# Fitting a nanobody to an ADF-H domain-containing protein

A phenylalanine surrounded by arginines marks the site on our target, an ADF-H domain-containing protein from Agaricomycetes. The binder is a nanobody (VHH). Every structure and binding outcome here is a computed prediction, not a measurement.

Target sequence: MSRTVDIPQELKTALRKFRFARRDAGHAALVVKINKQKLIMEEVEQYDDISIEDLAEELPENSPRYVLLSYELIHSDGRKSFPLVLLNWAPTSSEMGLLTLHASALIDFQNTADVSKVIEVRDGAEGLTKESIDQKLLHG

Starting nanobody: QLQLVESGGGLVQAGGSLRLSCTASGSIGGAGWFRQGPGKEREFVAVITSNGGSTYYVDSVKGRFTISRDNAKNTLYLQMNSLKSEDTAVYYCAADTLENQDTGYWGKGTRVTVSS

The predicted pose of the binder on its target:
């Protein structure tokens, strides 16, 4: 019998509120985990303004997370935009059962959050830098 | 840059219907309608995903309001039926861009007044 992870209505509401918040400066993030015992997704934390360095320090070294990120992108002409990105935080040191469950529910989370760009982060905090995100967003 | 322009607001009697439109200057991704009533904070009304596959509504409008989109016309709609006085508000559309999902684009709003 395959396990299905539920996305509760309150989390769906938080995702929509996050997506449509006004943005004029800084990065914002909504961090989601799977509760393995209940088989539900839960909001862990929301940051209204956080640097990528600080976000990387907040994320666990040995546990996966879905991170919906409103990223402050500075274009070469100085214009700002705030693209949505899904950081698939899945450090290789995580417990295998959690990684399997996380991977199995990724597409459902992505569709529910309505986010098209996914950035894989497997090497922990060293793999999550402003430079690495800029490169993926500016190069496609 | 994405510009959003709402239309279709007006005065209507309770029980009546209105259809709001939001025309975008370019392709839109995820989009929604929000409203702000007199003396109240802006609240979520309805959201539709980029591909139109999923819709979400605040409980107070479920069954009465329908969000839809026409991507060929870059237009978002809100069909409002069985209107109540508590639906009186300025209605705003919001959207992100389709290509990069840049957020933060809002229209200036269209006023809906429901008389009893």
């Amino acid at each position: 019998m395959s396990r299905t992870v539920d996305i509760p209505q309150e989390l769906k509401t938080a995702l929509r509120k996050f997506r449509f918040a006004r943005r004029d400066a800084g990065h914002a993030a909504l961090v989601v985990k799977i509760n393995k015992q209940k088989l539900i997704m839960e909001e862990v934390e929301q940051y209204d303004d956080i640097s990528i360095e600080d976000l990387a320090e907040e994320l666990p070294e040995n546990s996966p997370r879905y991170v919906l990120l409103s990223y402050e992108l500075i274009h070469s002409d100085g214009r700002k935009s705030f693209p949505l990105v899904l950081l698939n935080w899945a450090p290789t040191s995580s417990e295998m059962g959690l990684l399997t469950l996380h991977a199995s529910a990724l597409i459902d989370f992505q569709n529910t959050a309505d986010v098209s760009k996914v950035i894989e982060v497997r090497d922990g905090a060293e793999g999550l830098t402003k430079e690495s995100i800029d490169q993926k967003l500016l190069h496609g | 840059q994405l510009q959003l322009v709402e239309s279709g607001g007006g005065l209507v009697q309770a029980g009546g219907s209105l259809r709001l439109s939001c025309t975008a200057s370019g392709s839109i991704g995820g989009a929604g309608w929000f409203r702000q009533g007199p003396g109240k904070e802006r609240e979520f009304v309805a959201v539709i995903t980029s591909n139109g596959g999923s819709t979400y509504y605040v409980d107070s409008v479920k069954g009465r309001f329908t969000i839809s989109r026409d991507n060929a016309k870059n237009t978002l709609y809100l069909q409002m039926n069985s209107l109540k006085s508590e639906d009186t508000a300025v209605y705003y559309c919001a959207a992100d861009t389709l290509e990069n999902q840049d957020t933060g684009y809002w229209g200036k709003g269209t006023r809906v007044t429901v008389s009893s």

Residues are numbered sequentially along each chain, not by an antibody scheme. In the starting model, the nanobody's Phe34, Val47, Ala94 and Trp106 gather around that phenylalanine, target Phe20, and its Asp96 forms a salt bridge with target Arg19. Nanobody residues 101 to 103 run alongside target residues 81 to 84.

Each mutant carries a substitution in the working design, the best nanobody so far.

## Thr49Asn

Will the target be bound less tightly after Thr49Asn?

Prediction: No, about equally tightly.

Threonine rests against target Asp114. Asparagine keeps that contact and adds a hydrogen bond to the backbone of target Asn111, perhaps gaining little because the bond replaces one with water. Thr49 stays.

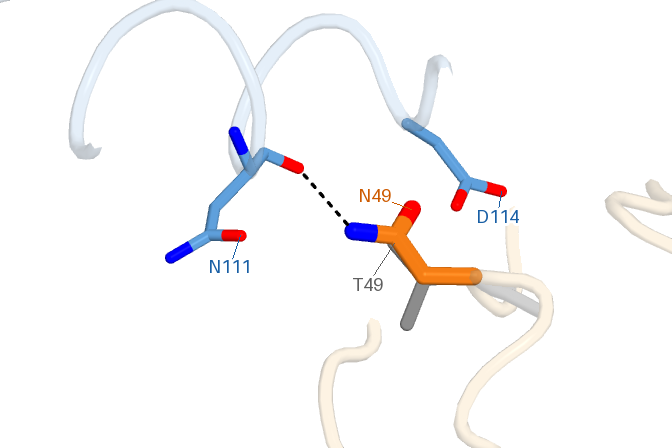
Thr49Asn beside target Asn111 and Asp114, with the old side chain gray, the new one orange and target residues blue. The close-ups each come from a single predicted structure, whose polar contacts are dashed; a bond that most other predictions lack is treated as absent in the text.

## Gly32Ile

Is Gly32Ile a gain, a loss or neutral for binding?

Prediction: Neutral.

Glycine only grazes target Phe20. Isoleucine lies against the ring, but nanobody Ala94 loses its own contact there, so one hydrophobic contact may simply replace another. The working design keeps Gly32.

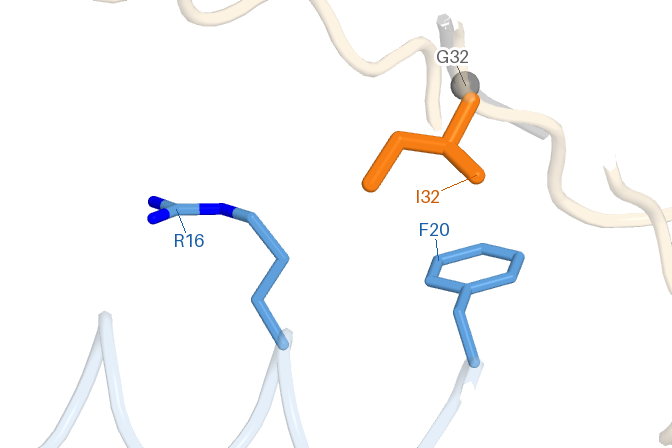
Gly32Ile with target Arg16 and Phe20.

## Gln101Tyr

Does Gln101Tyr raise, lower or preserve binding?

Prediction: It lowers it sharply.

Glutamine pairs backbone to backbone with target Leu84. It also touches target Val115 and hydrogen-bonds to the target's Asp114 backbone and to both the backbone and side chain of Ser116. With tyrosine, no reliable placement of the nanobody emerges. The ring probably cannot stand in for an amide that both donates and accepts hydrogen bonds. Gln101 stays.

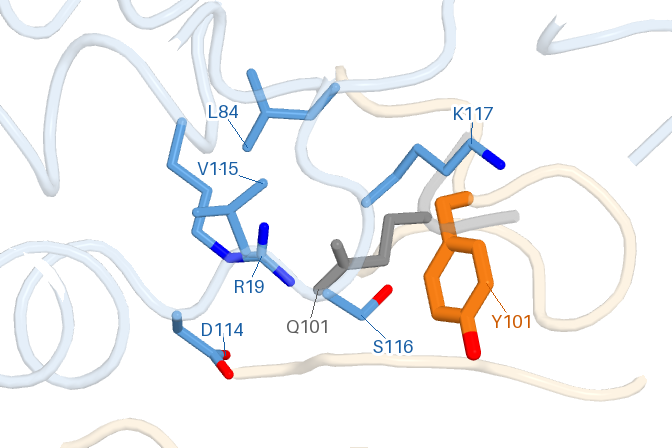
Gln101Tyr among target Leu84, Asp114, Val115 and Ser116.

## Asp102Leu

Does Asp102Leu improve binding to the target?

Prediction: No, it makes binding worse.

Aspartate sits against target Ser81, and leucine reaches target Pro83 as well. Losing ground despite the added contact suggests that this spot prefers a polar or charged group. Leucine is not kept.

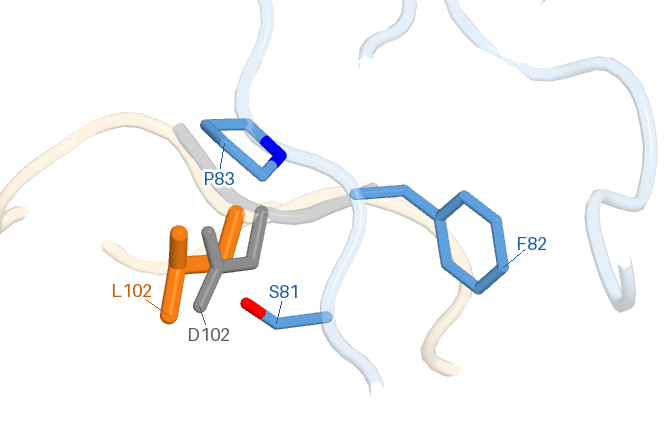
Asp102Leu beside target Ser81, Phe82 and Pro83.

## Thr103Ile

Does Thr103Ile compromise binding?

Prediction: It doesn't; it strengthens it.

Threonine hydrogen-bonds to the backbone of target Phe82 through both its backbone and its hydroxyl. Isoleucine gives up the hydroxyl bond, keeps the backbone pairing and nestles against target Arg23, Phe82 and Leu84. Covering these nonpolar surfaces, which may include the arginine's carbon stem, apparently outweighs the lost bond. Ile103 joins the working design.

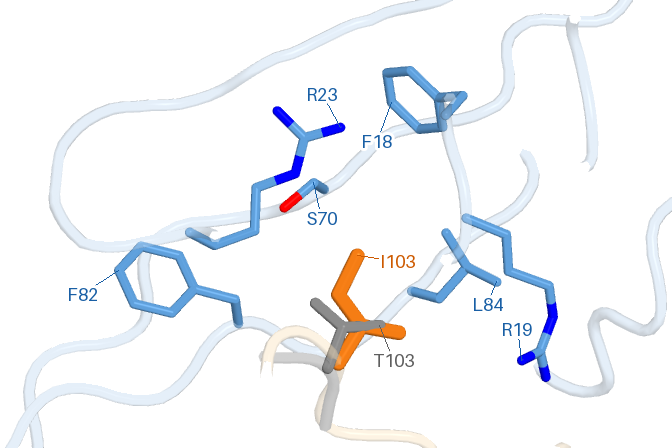
Thr103Ile among target Arg23, Phe82 and Leu84.

## Asp102Glu

Will the nanobody hold the target less tightly after Asp102Glu?

Prediction: No, more tightly.

Aspartate only leans on target Ser81. Glutamate, one carbon longer, also hydrogen-bonds to it and touches target Pro83. Leucine reaches Pro83 too and fares worse, so the likely benefit is a polar tip with enough reach. Glu102 is carried forward.

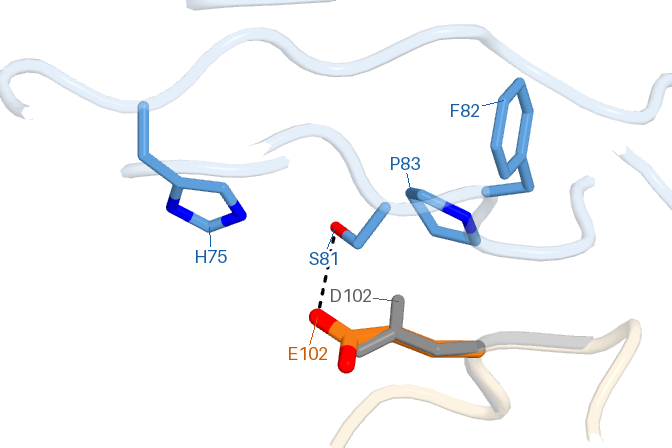
Asp102Glu with target His75, Ser81 and Pro83.

## Ile103Val

Would you label Ile103Val a gain, a loss or neutral for binding?

Prediction: A loss.

Valine retains the backbone bond to target Phe82 and the contacts with target Phe82 and Leu84, but no longer reaches target Arg23. It probably fills the space less well. Elsewhere, nanobody Arg42 comes near the similarly charged target Arg22. Ile103 stays.

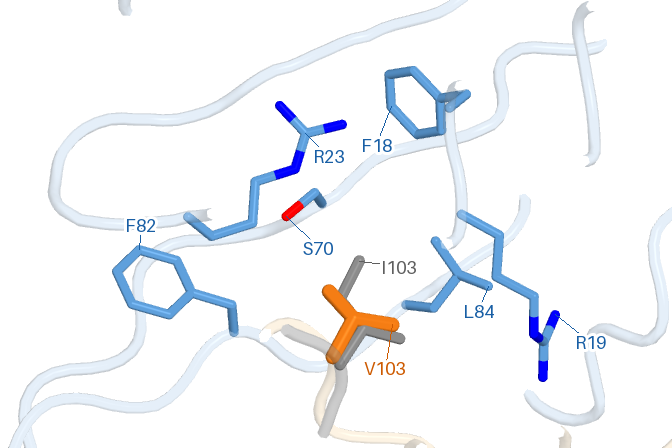
Ile103Val among target Arg23, Phe82 and Leu84.

## Thr49Arg

Is binding raised, lowered or preserved by Thr49Arg?

Prediction: It is preserved.

Like asparagine, arginine keeps threonine's contact with target Asp114 and adds a hydrogen bond to the backbone of target Asn111. Despite its charge, it forms no salt bridge with Asp114. Nanobody Arg42 again approaches target Arg22. The working design is unchanged.

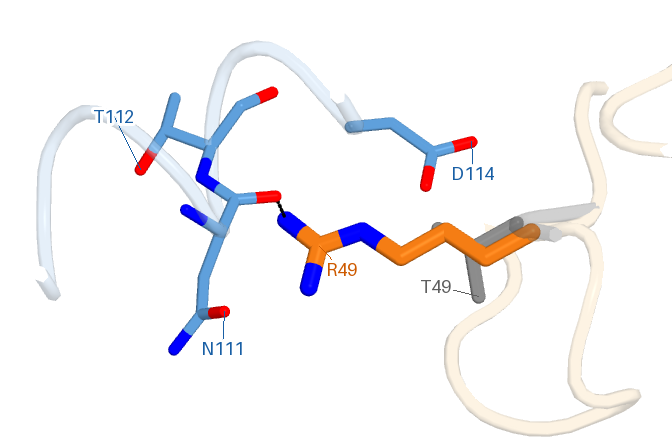
Thr49Arg beside target Asn111, Thr112 and Asp114.

## Thr49His

Does Thr49His improve binding?

Prediction: Yes.

Histidine also keeps the contact with target Asp114 and adds the bond to the backbone of target Asn111. Asparagine and arginine do the same, so the contacts do not explain the gain, though the flat ring may fit better. Nanobody Arg42 nears target Arg22 here too, an approach that has now accompanied a loss, a tie and a gain. His49 enters the working design.

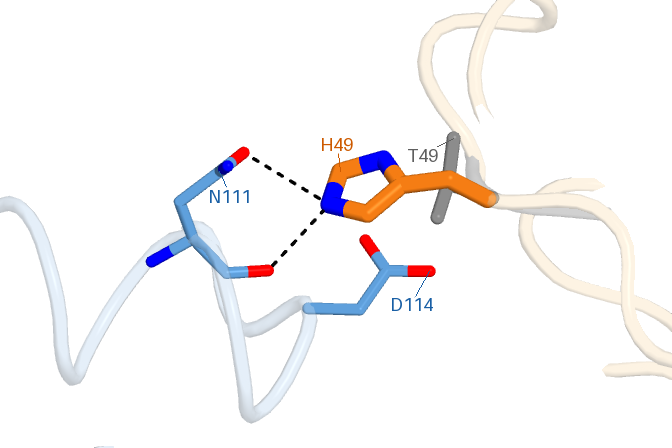
Thr49His beside target Asn111 and Asp114.

## Gly32Ala

Is binding compromised by Gly32Ala?

Prediction: No, binding is intact.

Alanine's methyl meets target Phe20, which glycine hardly reaches, and nanobody Tyr56 gains a hydrogen bond to target Gln9 and a contact with target Arg16. There seems to be room for a methyl, but the new contacts bring no clear benefit. Gly32 stays.

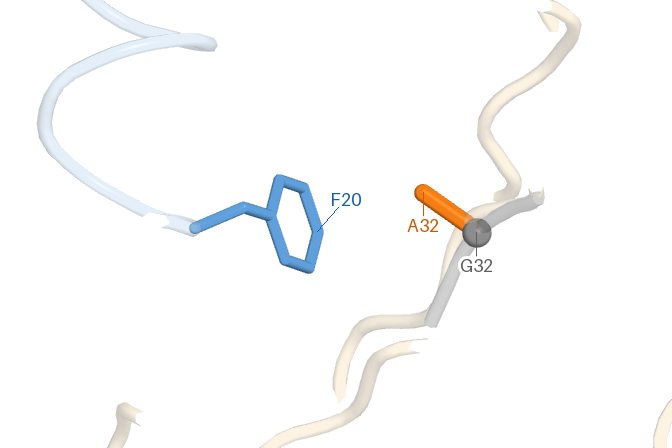
Gly32Ala next to target Phe20.

## Ile103Met

Will the target be bound less tightly after Ile103Met?

Prediction: Yes, less tightly.

Methionine keeps all of isoleucine's partners and extends to target Arg19 and Ser70, so contacts alone do not account for the loss. Fixing a long, flexible chain in place may cost more than the extra reach earns. The working design keeps Ile103.

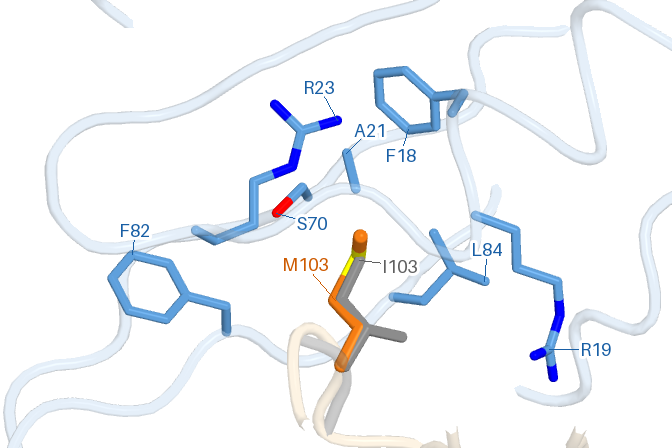
Ile103Met among target Arg19, Arg23, Ser70, Phe82 and Leu84.

## Asn100Val

For binding, does Asn100Val count as a gain, a loss or neutral?

Prediction: A large loss.

Asparagine merely brushes target Pro83 and Leu84, and valine only Pro83. The main changes lie elsewhere: nanobody Ile103 loses its backbone bond to target Phe82, nanobody Glu102 leaves target Pro83, and the nanobody's Tyr56 replaces its Phe44 against target Arg16. Asn100 may therefore shape the loop for its neighbors, and it is retained.

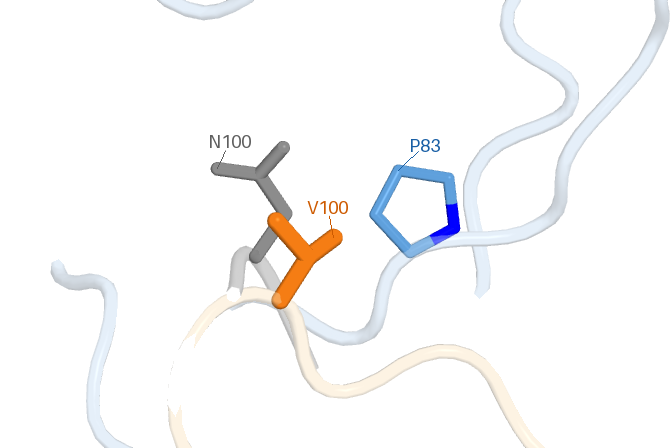
Asn100Val next to target Pro83.

## Gln101Leu

Does Gln101Leu raise, lower or preserve binding?

Prediction: It lowers it greatly.

Leucine is close to glutamine in size, but its side chain cannot hydrogen-bond to target Asp114 or Ser116. As with tyrosine, the modelled complex is too uncertain to give new contacts. Together these mutants suggest that the amide itself matters. Gln101 stays.

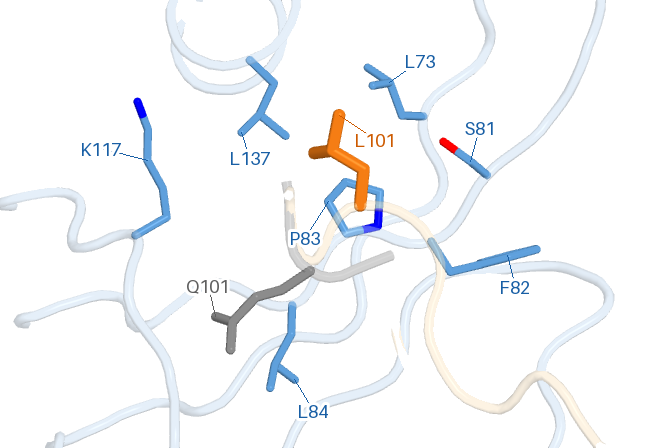
Gln101Leu laid onto the earlier design's pose, with target Phe82, Pro83, Leu84 and Lys117.

## Ile103Thr

Does Ile103Thr improve binding to the target?

Prediction: No, it weakens binding.

Restoring threonine recovers the hydroxyl bond to the backbone of target Phe82, while the backbone pairing and the contact with target Leu84 remain. Isoleucine's packing against target Arg23 and Phe82 disappears, again suggesting that nonpolar bulk is worth more here. Ile103 stays.

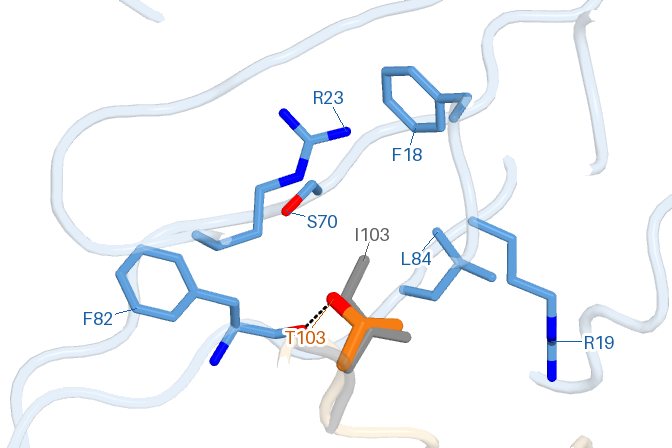
Ile103Thr among target Arg23, Phe82 and Leu84.

## Asn51Asp

Does Asn51Asp compromise binding?

Prediction: No, binding is about the same.

Neither residue makes lasting contact with the target, which probably explains why the added negative charge matters little. The working design keeps Asn51.

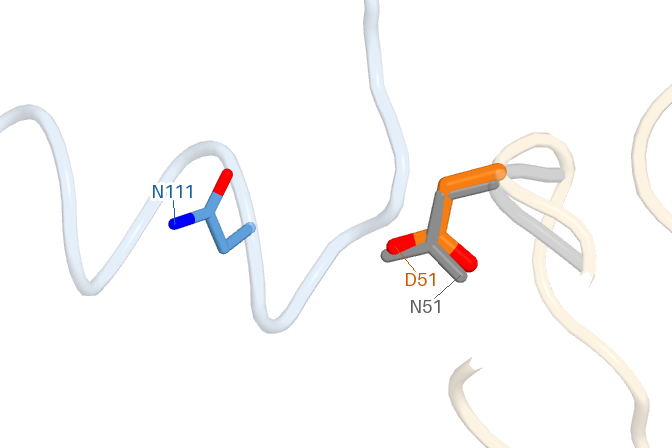
Asn51Asp with target Asn111.

## Gly32Asn

Will the target be held less tightly after Gly32Asn?

Prediction: Yes, far less tightly.

Asparagine presses on target Phe20 where glycine only skims it. Meanwhile nanobody Trp106 loses its packing against that ring, and nanobody His49 loses its bond to target Asn111. The amide plausibly crowds a hydrophobic cluster that offers it no good partner. Gly32 stays.

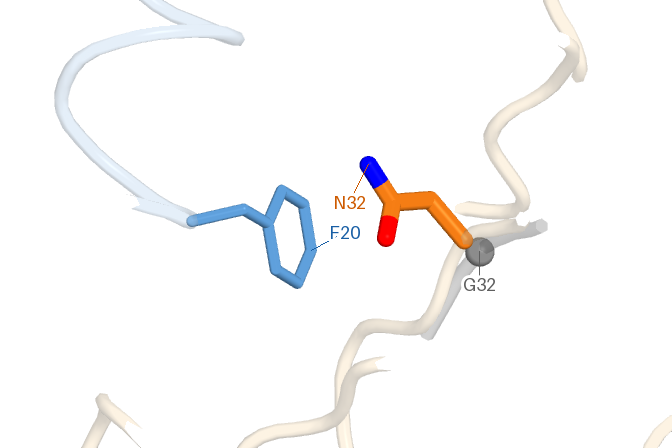
Gly32Asn next to target Phe20.

## Gly32Leu

Is Gly32Leu a gain, a loss or neutral for binding?

Prediction: A large loss.

Leucine makes fuller contact with target Phe20 than glycine does, but the nanobody's Phe34, Ala94 and Trp106 all lose their packing on it. Size alone is an incomplete explanation, since isoleucine is tolerated, albeit in the starting design. Leucine and asparagine both branch one carbon farther out, which may put their bulk in the way. Leucine is not kept.

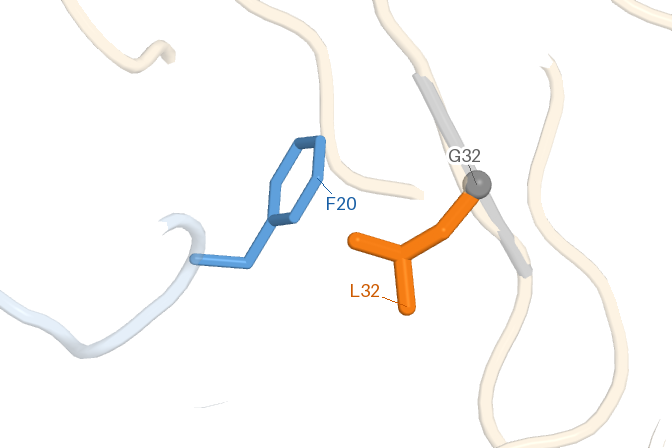
Gly32Leu next to target Phe20.

## Thr49His+Asp102Glu+Thr103Ile

The best design overall carries Thr49His+Asp102Glu+Thr103Ile. It is predicted to bind far better than the starting nanobody, and its interface is modelled with confidence.

Final nanobody: QLQLVESGGGLVQAGGSLRLSCTASGSIGGAGWFRQGPGKEREFVAVIHSNGGSTYYVDSVKGRFTISRDNAKNTLYLQMNSLKSEDTAVYYCAADTLENQEIGYWGKGTRVTVSS

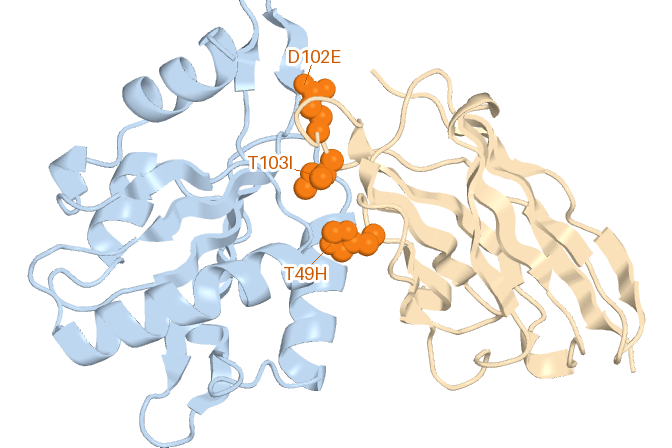
The whole final complex, with the target pale blue, the nanobody pale orange and the side chains changed by Thr49His+Asp102Glu+Thr103Ile as orange spheres.

## What this target wants from a binder

The predictions favor a nanobody loop whose backbone pairs with target Phe82 and Leu84. Within that loop they favor Asn100, probably for shape, and Gln101, whose amide bonds to target Asp114 and Ser116. Nanobody position 102 does best with glutamate, polar and long enough to bond to target Ser81. Position 103 does best with hydrophobic isoleucine, ahead of smaller valine, polar threonine and flexible methionine.

Outside the loop, histidine is preferred at nanobody position 49, for reasons the contacts leave open. The best model also keeps nanobody Ser50 bonded to target Asp114, nanobody Asp96 paired with target Arg19, and the nanobody's Phe34, Val47, Ala94 and Trp106 around target Phe20, although no mutant tests these directly.

The predictions argue against replacing the amides at nanobody positions 100 and 101 with hydrophobic or aromatic groups, against leucine at 102, and against leucine or asparagine at 32, where glycine is enough. They favor judging each new contact together with what it costs the neighboring residues.